User: What surface does this antibody Fv cover on its target, the Streptomyces transcriptional regulator KmtR?

Target: MFALLADSTRLHLLWLLAQEEADVGTLSELCAASRTGVSQHLAKLRLAGLVDTRREGRHVVYRLTDGHLRRLVIEALSHADHRVTGAAAHD

Starting design: VH: EVQLVESGGGVVQPGGSLRLSCAASGFTAGNLTMHWVRQAPGKGLEWVSVIDFVENSKYYADSVKGRFSISRDDSKNSLYLQMNSLRTEDTALYYCAKDRLLLSPEDGRLAYRLHVWGQGTTVTVSS VL: QSVLTQPPSASGTPGQRVTISCSGSSSNIGSYYVNWYQQLPGTAPKLLIYSNNRRPSGVPDRFSGSKSGTSASLAISGLQSEDEADYYCAALDSSGGLVFGGGTKLTVL

Here is the predicted structure of the unmutated complex.
Amino acid sequence: MFALLADSTRLHLLWLLAQEEADVGTLSELCAASRTGVSQHLAKLRLAGLVDTRREGRHVVYRLTDGHLRRLVIEALSHADHRVTGAAAHD
Amino acid sequence: EVQLVESGGGVVQPGGSLRLSCAASGFTAGNLTMHWVRQAPGKGLEWVSVIDFVENSKYYADSVKGRFSISRDDSKNSLYLQMNSLRTEDTALYYCAKDRLLLSPEDGRLAYRLHVWGQGTTVTVSS
Amino acid sequence: QSVLTQPPSASGTPGQRVTISCSGSSSNIGSYYVNWYQQLPGTAPKLLIYSNNRRPSGVPDRFSGSKSGTSASLAISGLQSEDEADYYCAALDSSGGLVFGGGTKLTVL
């Protein structure tokens, strides 16, 4: 798990999927990364059991596999980002 | 198709209260980052508040702190703004907006987008 | 007074290139991505540019954004009459809130 979280694009994908499910096209746009590259990252995440899929028409939609993973992703990325956000300003 | 519909606006005297609602439709329920943004007549946009997807953390513009309270009900895809101790300068068109937060690839800093907006609901505070 | 400073107006003729500036500080534009919003008369704002220079799907490539230091710029090439609108820059501020520019009314002559 931690090795999969070391890649910045894979972390961004997990961050986006923690908020809302998405297909490869949407994730490619939001990450500013190629569809092929995003698909390869998602395949690694799916093999590791971190994301799963469903079919919606012609699109494959990705989501995080469970709520515990979602919370882990949010805590990991929010903790790393706290010193540059306004979260501390509301104490 | 994603849509946001605000309601609950009206005319109220200074010191009064209103509760605004924003109903979201056309997307799968999830943890939402959502904003309130207002625009006084003939003026520019002013950010009011956000409730983010991270533990429902809430942030407010200084002009409304202590008077406004943001909340949401994820099961109904709805956002709320409780406005207390209203002042004439709170007169505005109030928009809700939906977000999906980005991270800067270089340093992991947050980036808001506000990519979906409603049409707004009007609040008038006058004596 | 807006935290981010924009000229109150701009103008151009069809086919021209127009730029709209947005000036901030190290606590906002200097540290965070800049977005631009278009507001056509009588309508809600629409995301035009995000992450300094990226266009959402459906936004023509004649709209472009850039950022340098604590300033940002929106450029509109091949100006068209339907581009007549108000334009707002926005960025996160280290105080924890989002800040908007005061807006620029673009007139197409």

Advisor: It covers a largely helical patch running from H12 and W15 through L16, Q19 and E20 to L30 and A32, along with R70, I74, D81 and A87. Target residues carry no prefix, while H: and L: mark the binder's heavy and light chains, each numbered sequentially. Every structure and binding effect here comes from computation rather than measurement. Each round edits the baseline, the best design up to that point.

User: What happens with H:T28I and H:V54I together?

Advisor: H:T28 in CDR-H1 grazes E21, and H:V54 in CDR-H2 rests on I74. The pair is predicted to bind better and becomes the baseline. H:I28 makes no lasting contact, but H:I54 reaches W15 as well as I74. The binder resettles, with H:R100 gaining a hydrogen bond to the E21 backbone and H:L101 losing its packing against W15. Isoleucine's extra carbon may fill a hydrophobic gap, though neither edit can be credited alone.

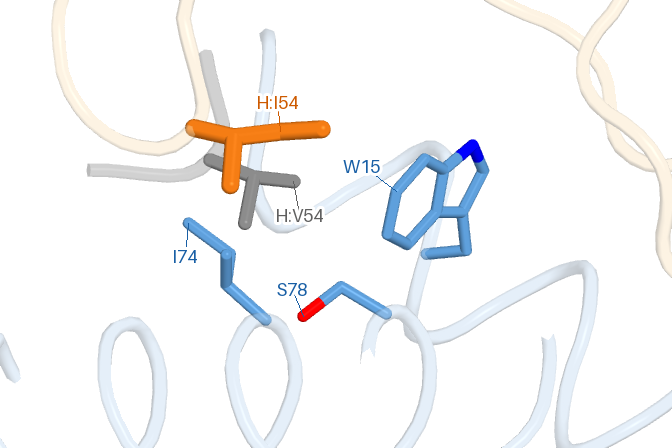
H:V54I beside W15, I74 and S78, with the old side chain gray, the new one orange and target residues blue. In every panel, a dashed line is a polar contact in that particular model; the text follows the consensus of the predictions, so the two can differ.

User: How about H:N31V with H:L102V?

Advisor: H:N31 in CDR-H1 now lightly brushes Q19 and R70, while H:L102 in CDR-H3 lies against L30. The result is a large predicted loss. No reliable binding arrangement emerges, so there are no new contacts to read. Valine may be too short to reach L30, or removing the polar asparagine may be costly.

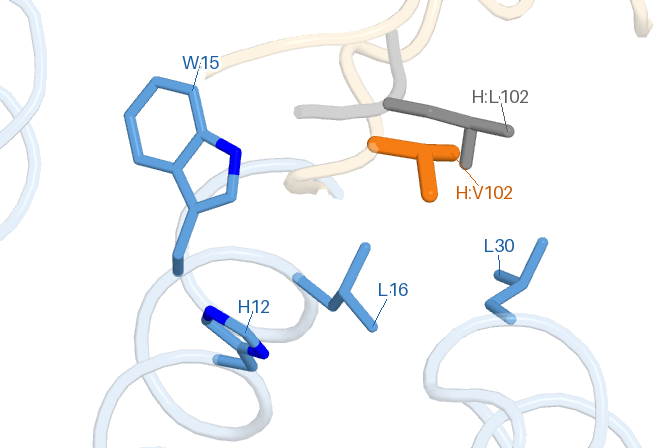
H:L102V with target residues H12, W15, L16 and L30.

User: And H:F53T with L:Y50T?

Advisor: H:F53 in CDR-H2 nestles among W15, Q19 and I74, and the framework residue L:Y50 hydrogen-bonds to the E29 backbone. This design is predicted to bind far worse, and it cannot be placed on the target with confidence. Threonine probably cannot cover the surface that an aromatic ring does, but either swap could be responsible.

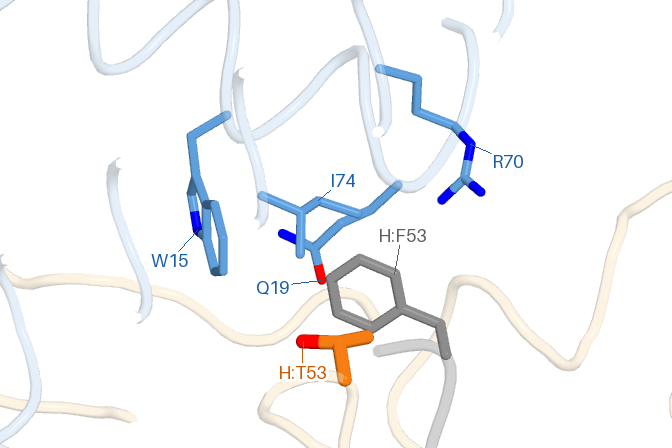
H:F53T with target residues W15, Q19, R70 and I74.

User: What does H:G108L do by itself?

Advisor: H:G108 in CDR-H3 only skims D81 and V84. Leucine there brings a predicted loss. It does meet W15 and S78, but the binder moves: H:I54 leaves W15, H:L101 replaces H:R100 against L16 and Q19, and H:N31 hydrogen-bonds to R70. The loop may depend on glycine's small size or flexibility, so added contact need not help.

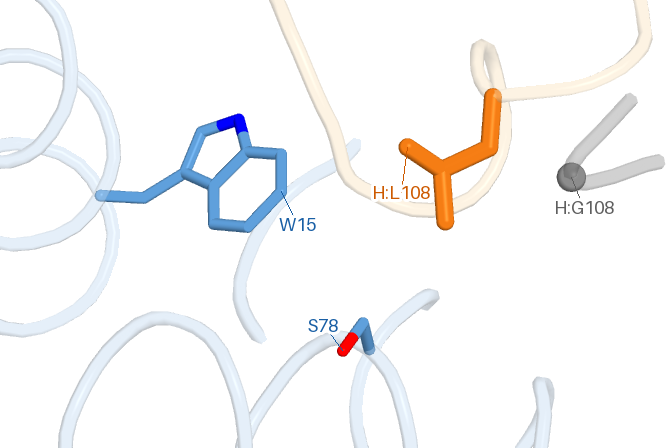
H:G108L near W15 and S78, with the old binder laid onto the new pose.

User: What about methionine there, H:G108M, along with L:R54Y?

Advisor: H:G108 has the same light contacts, while L:R54 in CDR-L2 hydrogen-bonds to the L30 backbone and leans on A32. The pair is predicted to bind worse. Neither new residue holds a contact, and the rearrangement seen with leucine recurs. That fits a preference for glycine, although losing the arginine's contacts may also contribute.

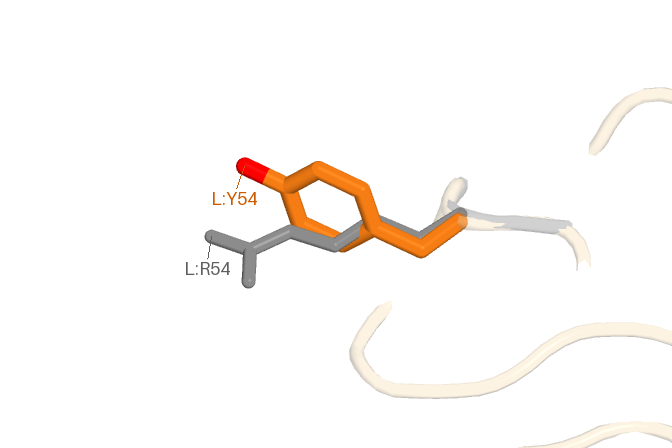
L:R54Y, with the old binder laid onto the new pose and no target residue close enough to draw.

User: How do H:I54L and H:E106Q fare?

Advisor: H:I54 bridges W15 and I74, whereas H:E106 in CDR-H3 has no stable contact. Together the edits give a predicted loss. H:L54 keeps only I74, and H:Q106 stays free of the target. As the binder adjusts, H:L101 regains W15 but H:L32 leaves Q19 and E20. Isoleucine's branching may suit this spot better than leucine's, though the charge change is not ruled out.

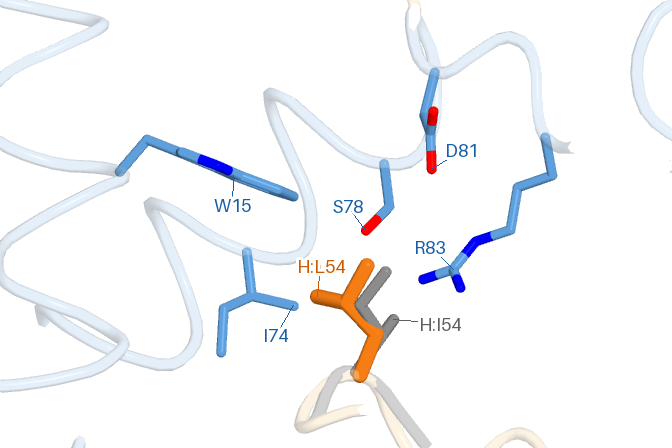
H:I54L with W15, I74 and S78 among the surrounding target residues.

User: What comes of H:L101M plus H:D107T?

Advisor: Both sit in CDR-H3, where H:L101 makes backbone hydrogen bonds with W15 and Q19 and H:D107 just brushes V84. Predicted binding is about the same, so the baseline stands. Despite some repositioning, H:M101 keeps those bonds, and H:T107 has no lasting contact. Bonds made through the main chain can plausibly survive a similar side chain.

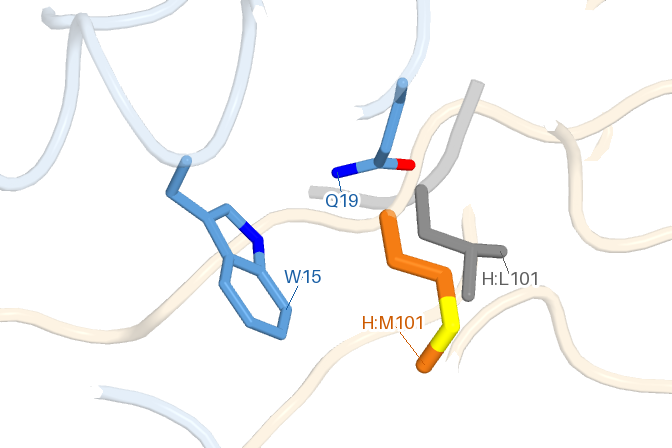
H:L101M with target residues W15 and Q19.

User: What if the only edit is L:Y50F?

Advisor: This removes the hydroxyl from the tyrosine that hydrogen-bonds to the E29 backbone. It yields a predicted gain and joins the baseline. L:F50 lays its ring against E29 and L30. A polar group pays a price for leaving water, so snug nonpolar contact is probably worth more here than the hydrogen bond.

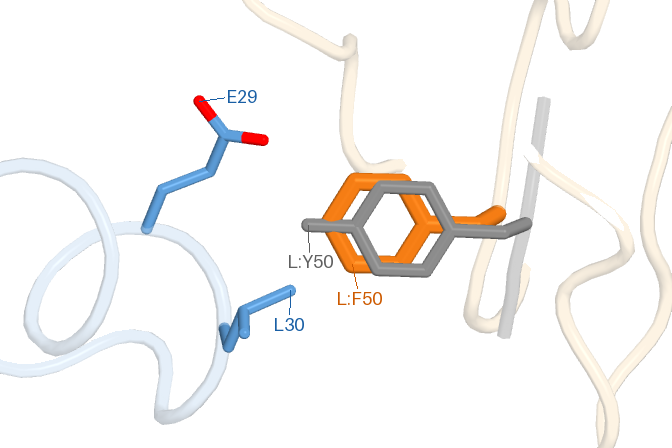
L:Y50F with target residues E29 and L30.

User: Suppose two positions revert, with H:I54V and L:F50Y?

Advisor: H:I54 currently contacts W15 and I74, and L:F50 covers E29 and L30. The reversion is predicted to bind worse. H:V54 touches I74 and S78 but misses W15, while L:Y50 only grazes its neighbours. This agrees with the preference for phenylalanine, which leaves the valine's share of the loss uncertain.

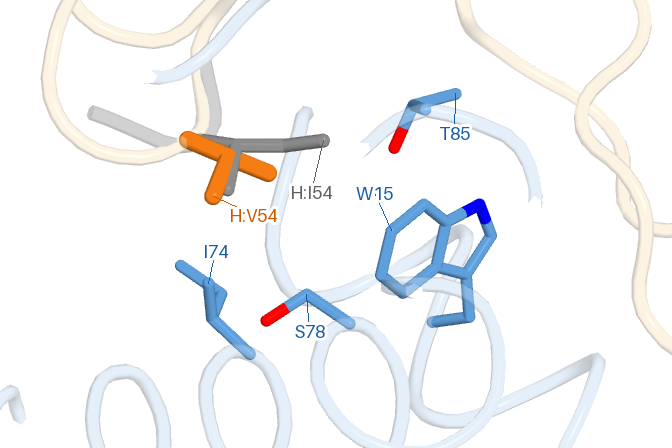
H:I54V with target residues W15, I74, S78 and T85.

User: And H:S104D with H:D107T?

Advisor: Neither CDR-H3 residue has a steady partner on the target in this baseline. The prediction is essentially unchanged, and the edits are left behind. Both replacements remain unengaged, although H:L103 picks up L77. Moving a negative charge between these positions seems to matter little.

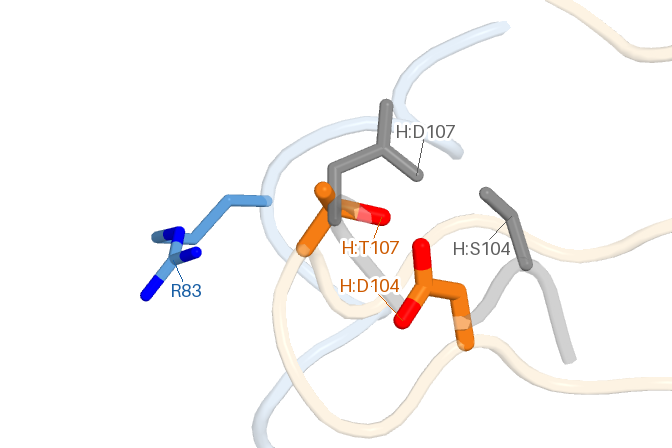
H:D107T and H:S104D with target residue R83.

User: What about pairing H:D107T with H:R100V?

Advisor: H:D107 has no steady contact. H:R100 in CDR-H3 lies along L16, Q19, E20 and L30, forms a salt bridge with E20 and hydrogen-bonds to the E21 backbone. The pair is predicted to bind better, and both edits enter the baseline. In the adjusted complex, H:V100 touches only Q19 and H:T107 stays unengaged, so contacts do not explain the gain. A compact residue might let the loop settle more easily. The earlier neutral pairs containing H:D107T point toward the valine, but do not isolate it.

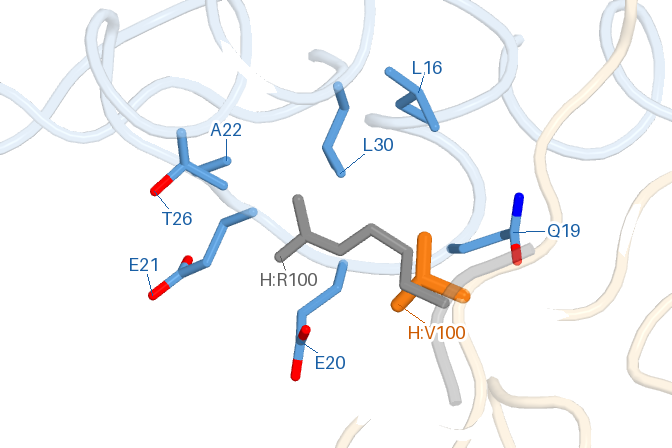
H:R100V with L16, Q19, E20, E21 and L30 among the nearby target residues.

User: How does H:P105L do?

Advisor: H:P105 in CDR-H3 sits against H12. Leucine makes no real difference to predicted binding and is not kept. It contacts S8 instead, perhaps trading one modest contact for another.

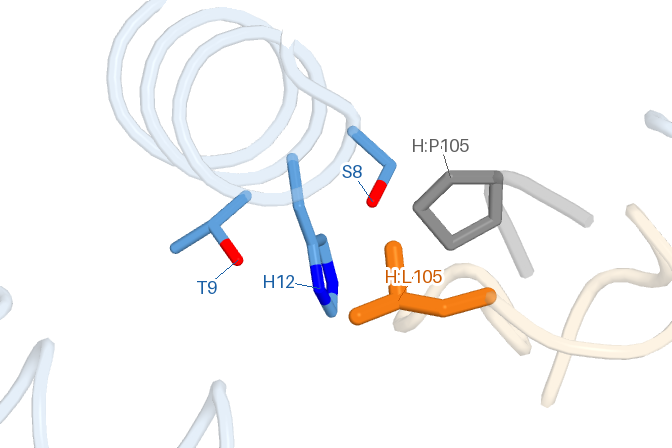
H:P105L with target residues S8, T9 and H12.

User: And H:P105L combined with H:R113L?

Advisor: Besides the proline's contact with H12, this alters H:R113, a CDR-H3 residue resting on L30. Here there is a predicted loss. H:L105 reaches S8, L11 and H12, but H:L113 hardly meets L30. The binder shifts, adding contacts from H:L101 to W15 and H:L110 to D81, while H:L32 loses E20, H:V100 loses Q19 and H:L102 loses L30. Since H:P105L alone is neutral, H:R113L is the likely cause, possibly because arginine's long chain supports the packing around L30.

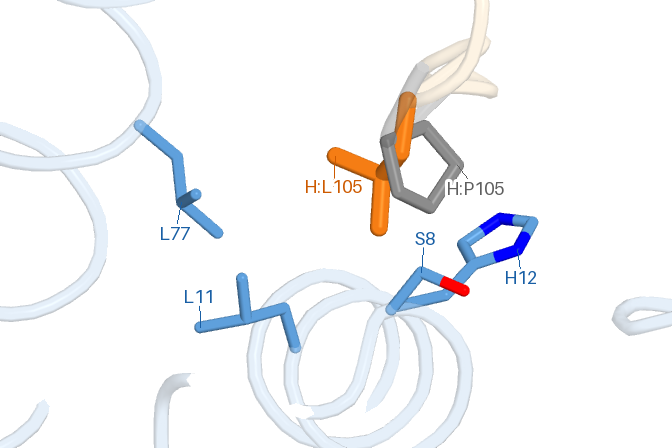
H:P105L with target residues S8, L11, H12 and L77.

User: What do H:K58T and L:G97Y change?

Advisor: H:K58 in CDR-H2 makes no persistent contact, and L:G97 in CDR-L3 skims T85 and A87. Predicted binding stays about level, so the baseline remains. Neither replacement engages the target, which suggests that both positions are peripheral.

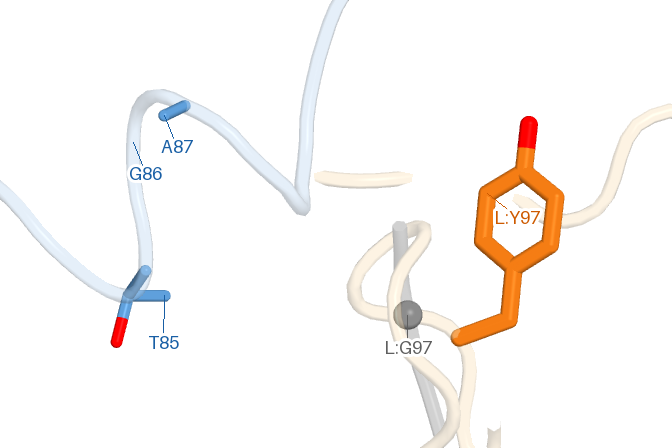
L:G97Y with target residues T85, G86 and A87.

User: What happens with H:L103P?

Advisor: H:L103 in CDR-H3 leans on W15 and hydrogen-bonds to H12 through its backbone. The proline variant is predicted to bind worse. It touches H12 and W15, but the bond disappears and the binder moves. Proline has no backbone NH to donate and restricts the loop's shape, either of which could explain the loss.

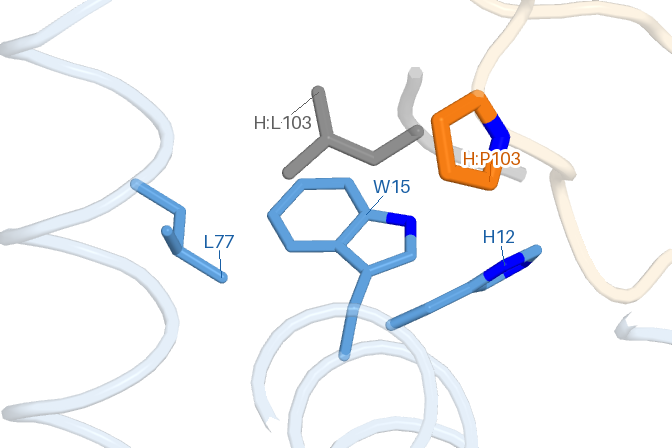
H:L103P with target residues H12, W15 and L77.

User: How about H:D52W with L:S94Q?

Advisor: Neither H:D52 in CDR-H2 nor L:S94 in CDR-L3 holds a target contact. The outcome is a predicted loss. H:W52 meets V84, L:Q94 brushes R83 and V84, H:Y59 hydrogen-bonds to the V84 and A88 backbones, and H:V100 reaches E20. However, H:L32 comes away from Q19 and E20, and H:I54 from W15. The added bulk may draw the binder toward the target's terminal loop at the expense of more useful contacts.

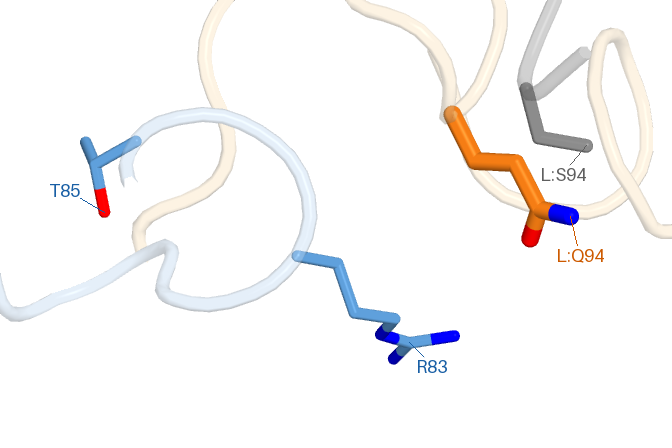
L:S94Q with target residues R83 and T85.

User: And H:L32Y with H:K58L?

Advisor: H:L32 in CDR-H1 rests against Q19 and E20, while H:K58 is unengaged. This pair is predicted to bind much worse. The binder repositions, yet H:Y32 touches the same residues and H:L58 has no steady partner, so the contacts leave the loss unexplained. Crowding by tyrosine is plausible, since position 58 tolerates threonine in another pair, but leucine there could also be at fault.

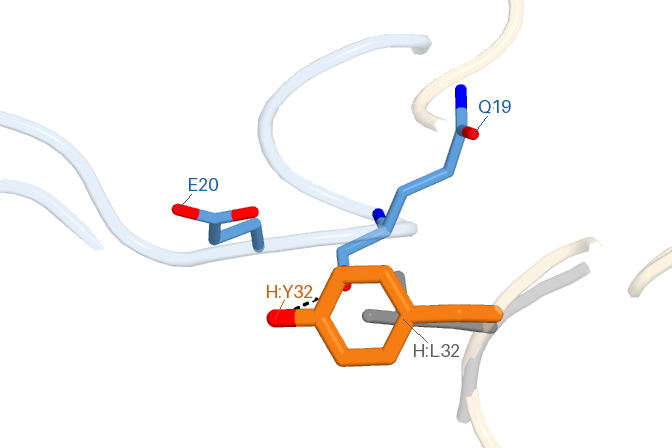
H:L32Y with target residues Q19 and E20.

User: Which design comes out best overall?

Advisor: It is the one carrying H:T28I, H:V54I, H:R100V, H:D107T and L:Y50F. It is predicted to bind far better than the start, with moderate confidence in the modelled interface.

Final design: VH: EVQLVESGGGVVQPGGSLRLSCAASGFIAGNLTMHWVRQAPGKGLEWVSVIDFIENSKYYADSVKGRFSISRDDSKNSLYLQMNSLRTEDTALYYCAKDVLLLSPETGRLAYRLHVWGQGTTVTVSS VL: QSVLTQPPSASGTPGQRVTISCSGSSSNIGSYYVNWYQQLPGTAPKLLIFSNNRRPSGVPDRFSGSKSGTSASLAISGLQSEDEADYYCAALDSSGGLVFGGGTKLTVL

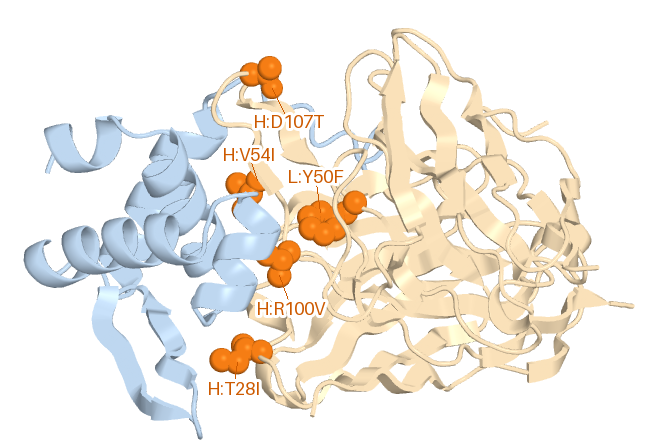
The whole final complex, with the target pale blue, the binder pale orange and side chains that differ from the start as orange spheres.

User: So what does this target want from a binder?

Advisor: The predictions favor close hydrophobic cover around W15 and I74, supplied by an aromatic H:F53 and a branched H:I54, with H:L110 also against W15. Along the same helix, they favor a CDR-H3 backbone that hydrogen-bonds to H12, W15 and Q19 through H:L103 and H:L101, where methionine also appears acceptable. Near Q19 and E20, the preferred design has aliphatic H:L32 and H:V100, and it retains a salt bridge from H:K98 to E20.

Around E29 and L30, the best-isolated lesson is phenylalanine over tyrosine at L:50, supported by H:L102 and the long side chain of H:R113, with L:R54 beside A32.

The predictions argue against proline at H:103, bulk at H:108 and probably leucine at H:113. Paired edits also caution against shrinking H:F53, H:L102 or L:F50, or enlarging H:L32 or H:D52. New contacts are not favored when they come at the cost of the fit around W15, Q19 and L30.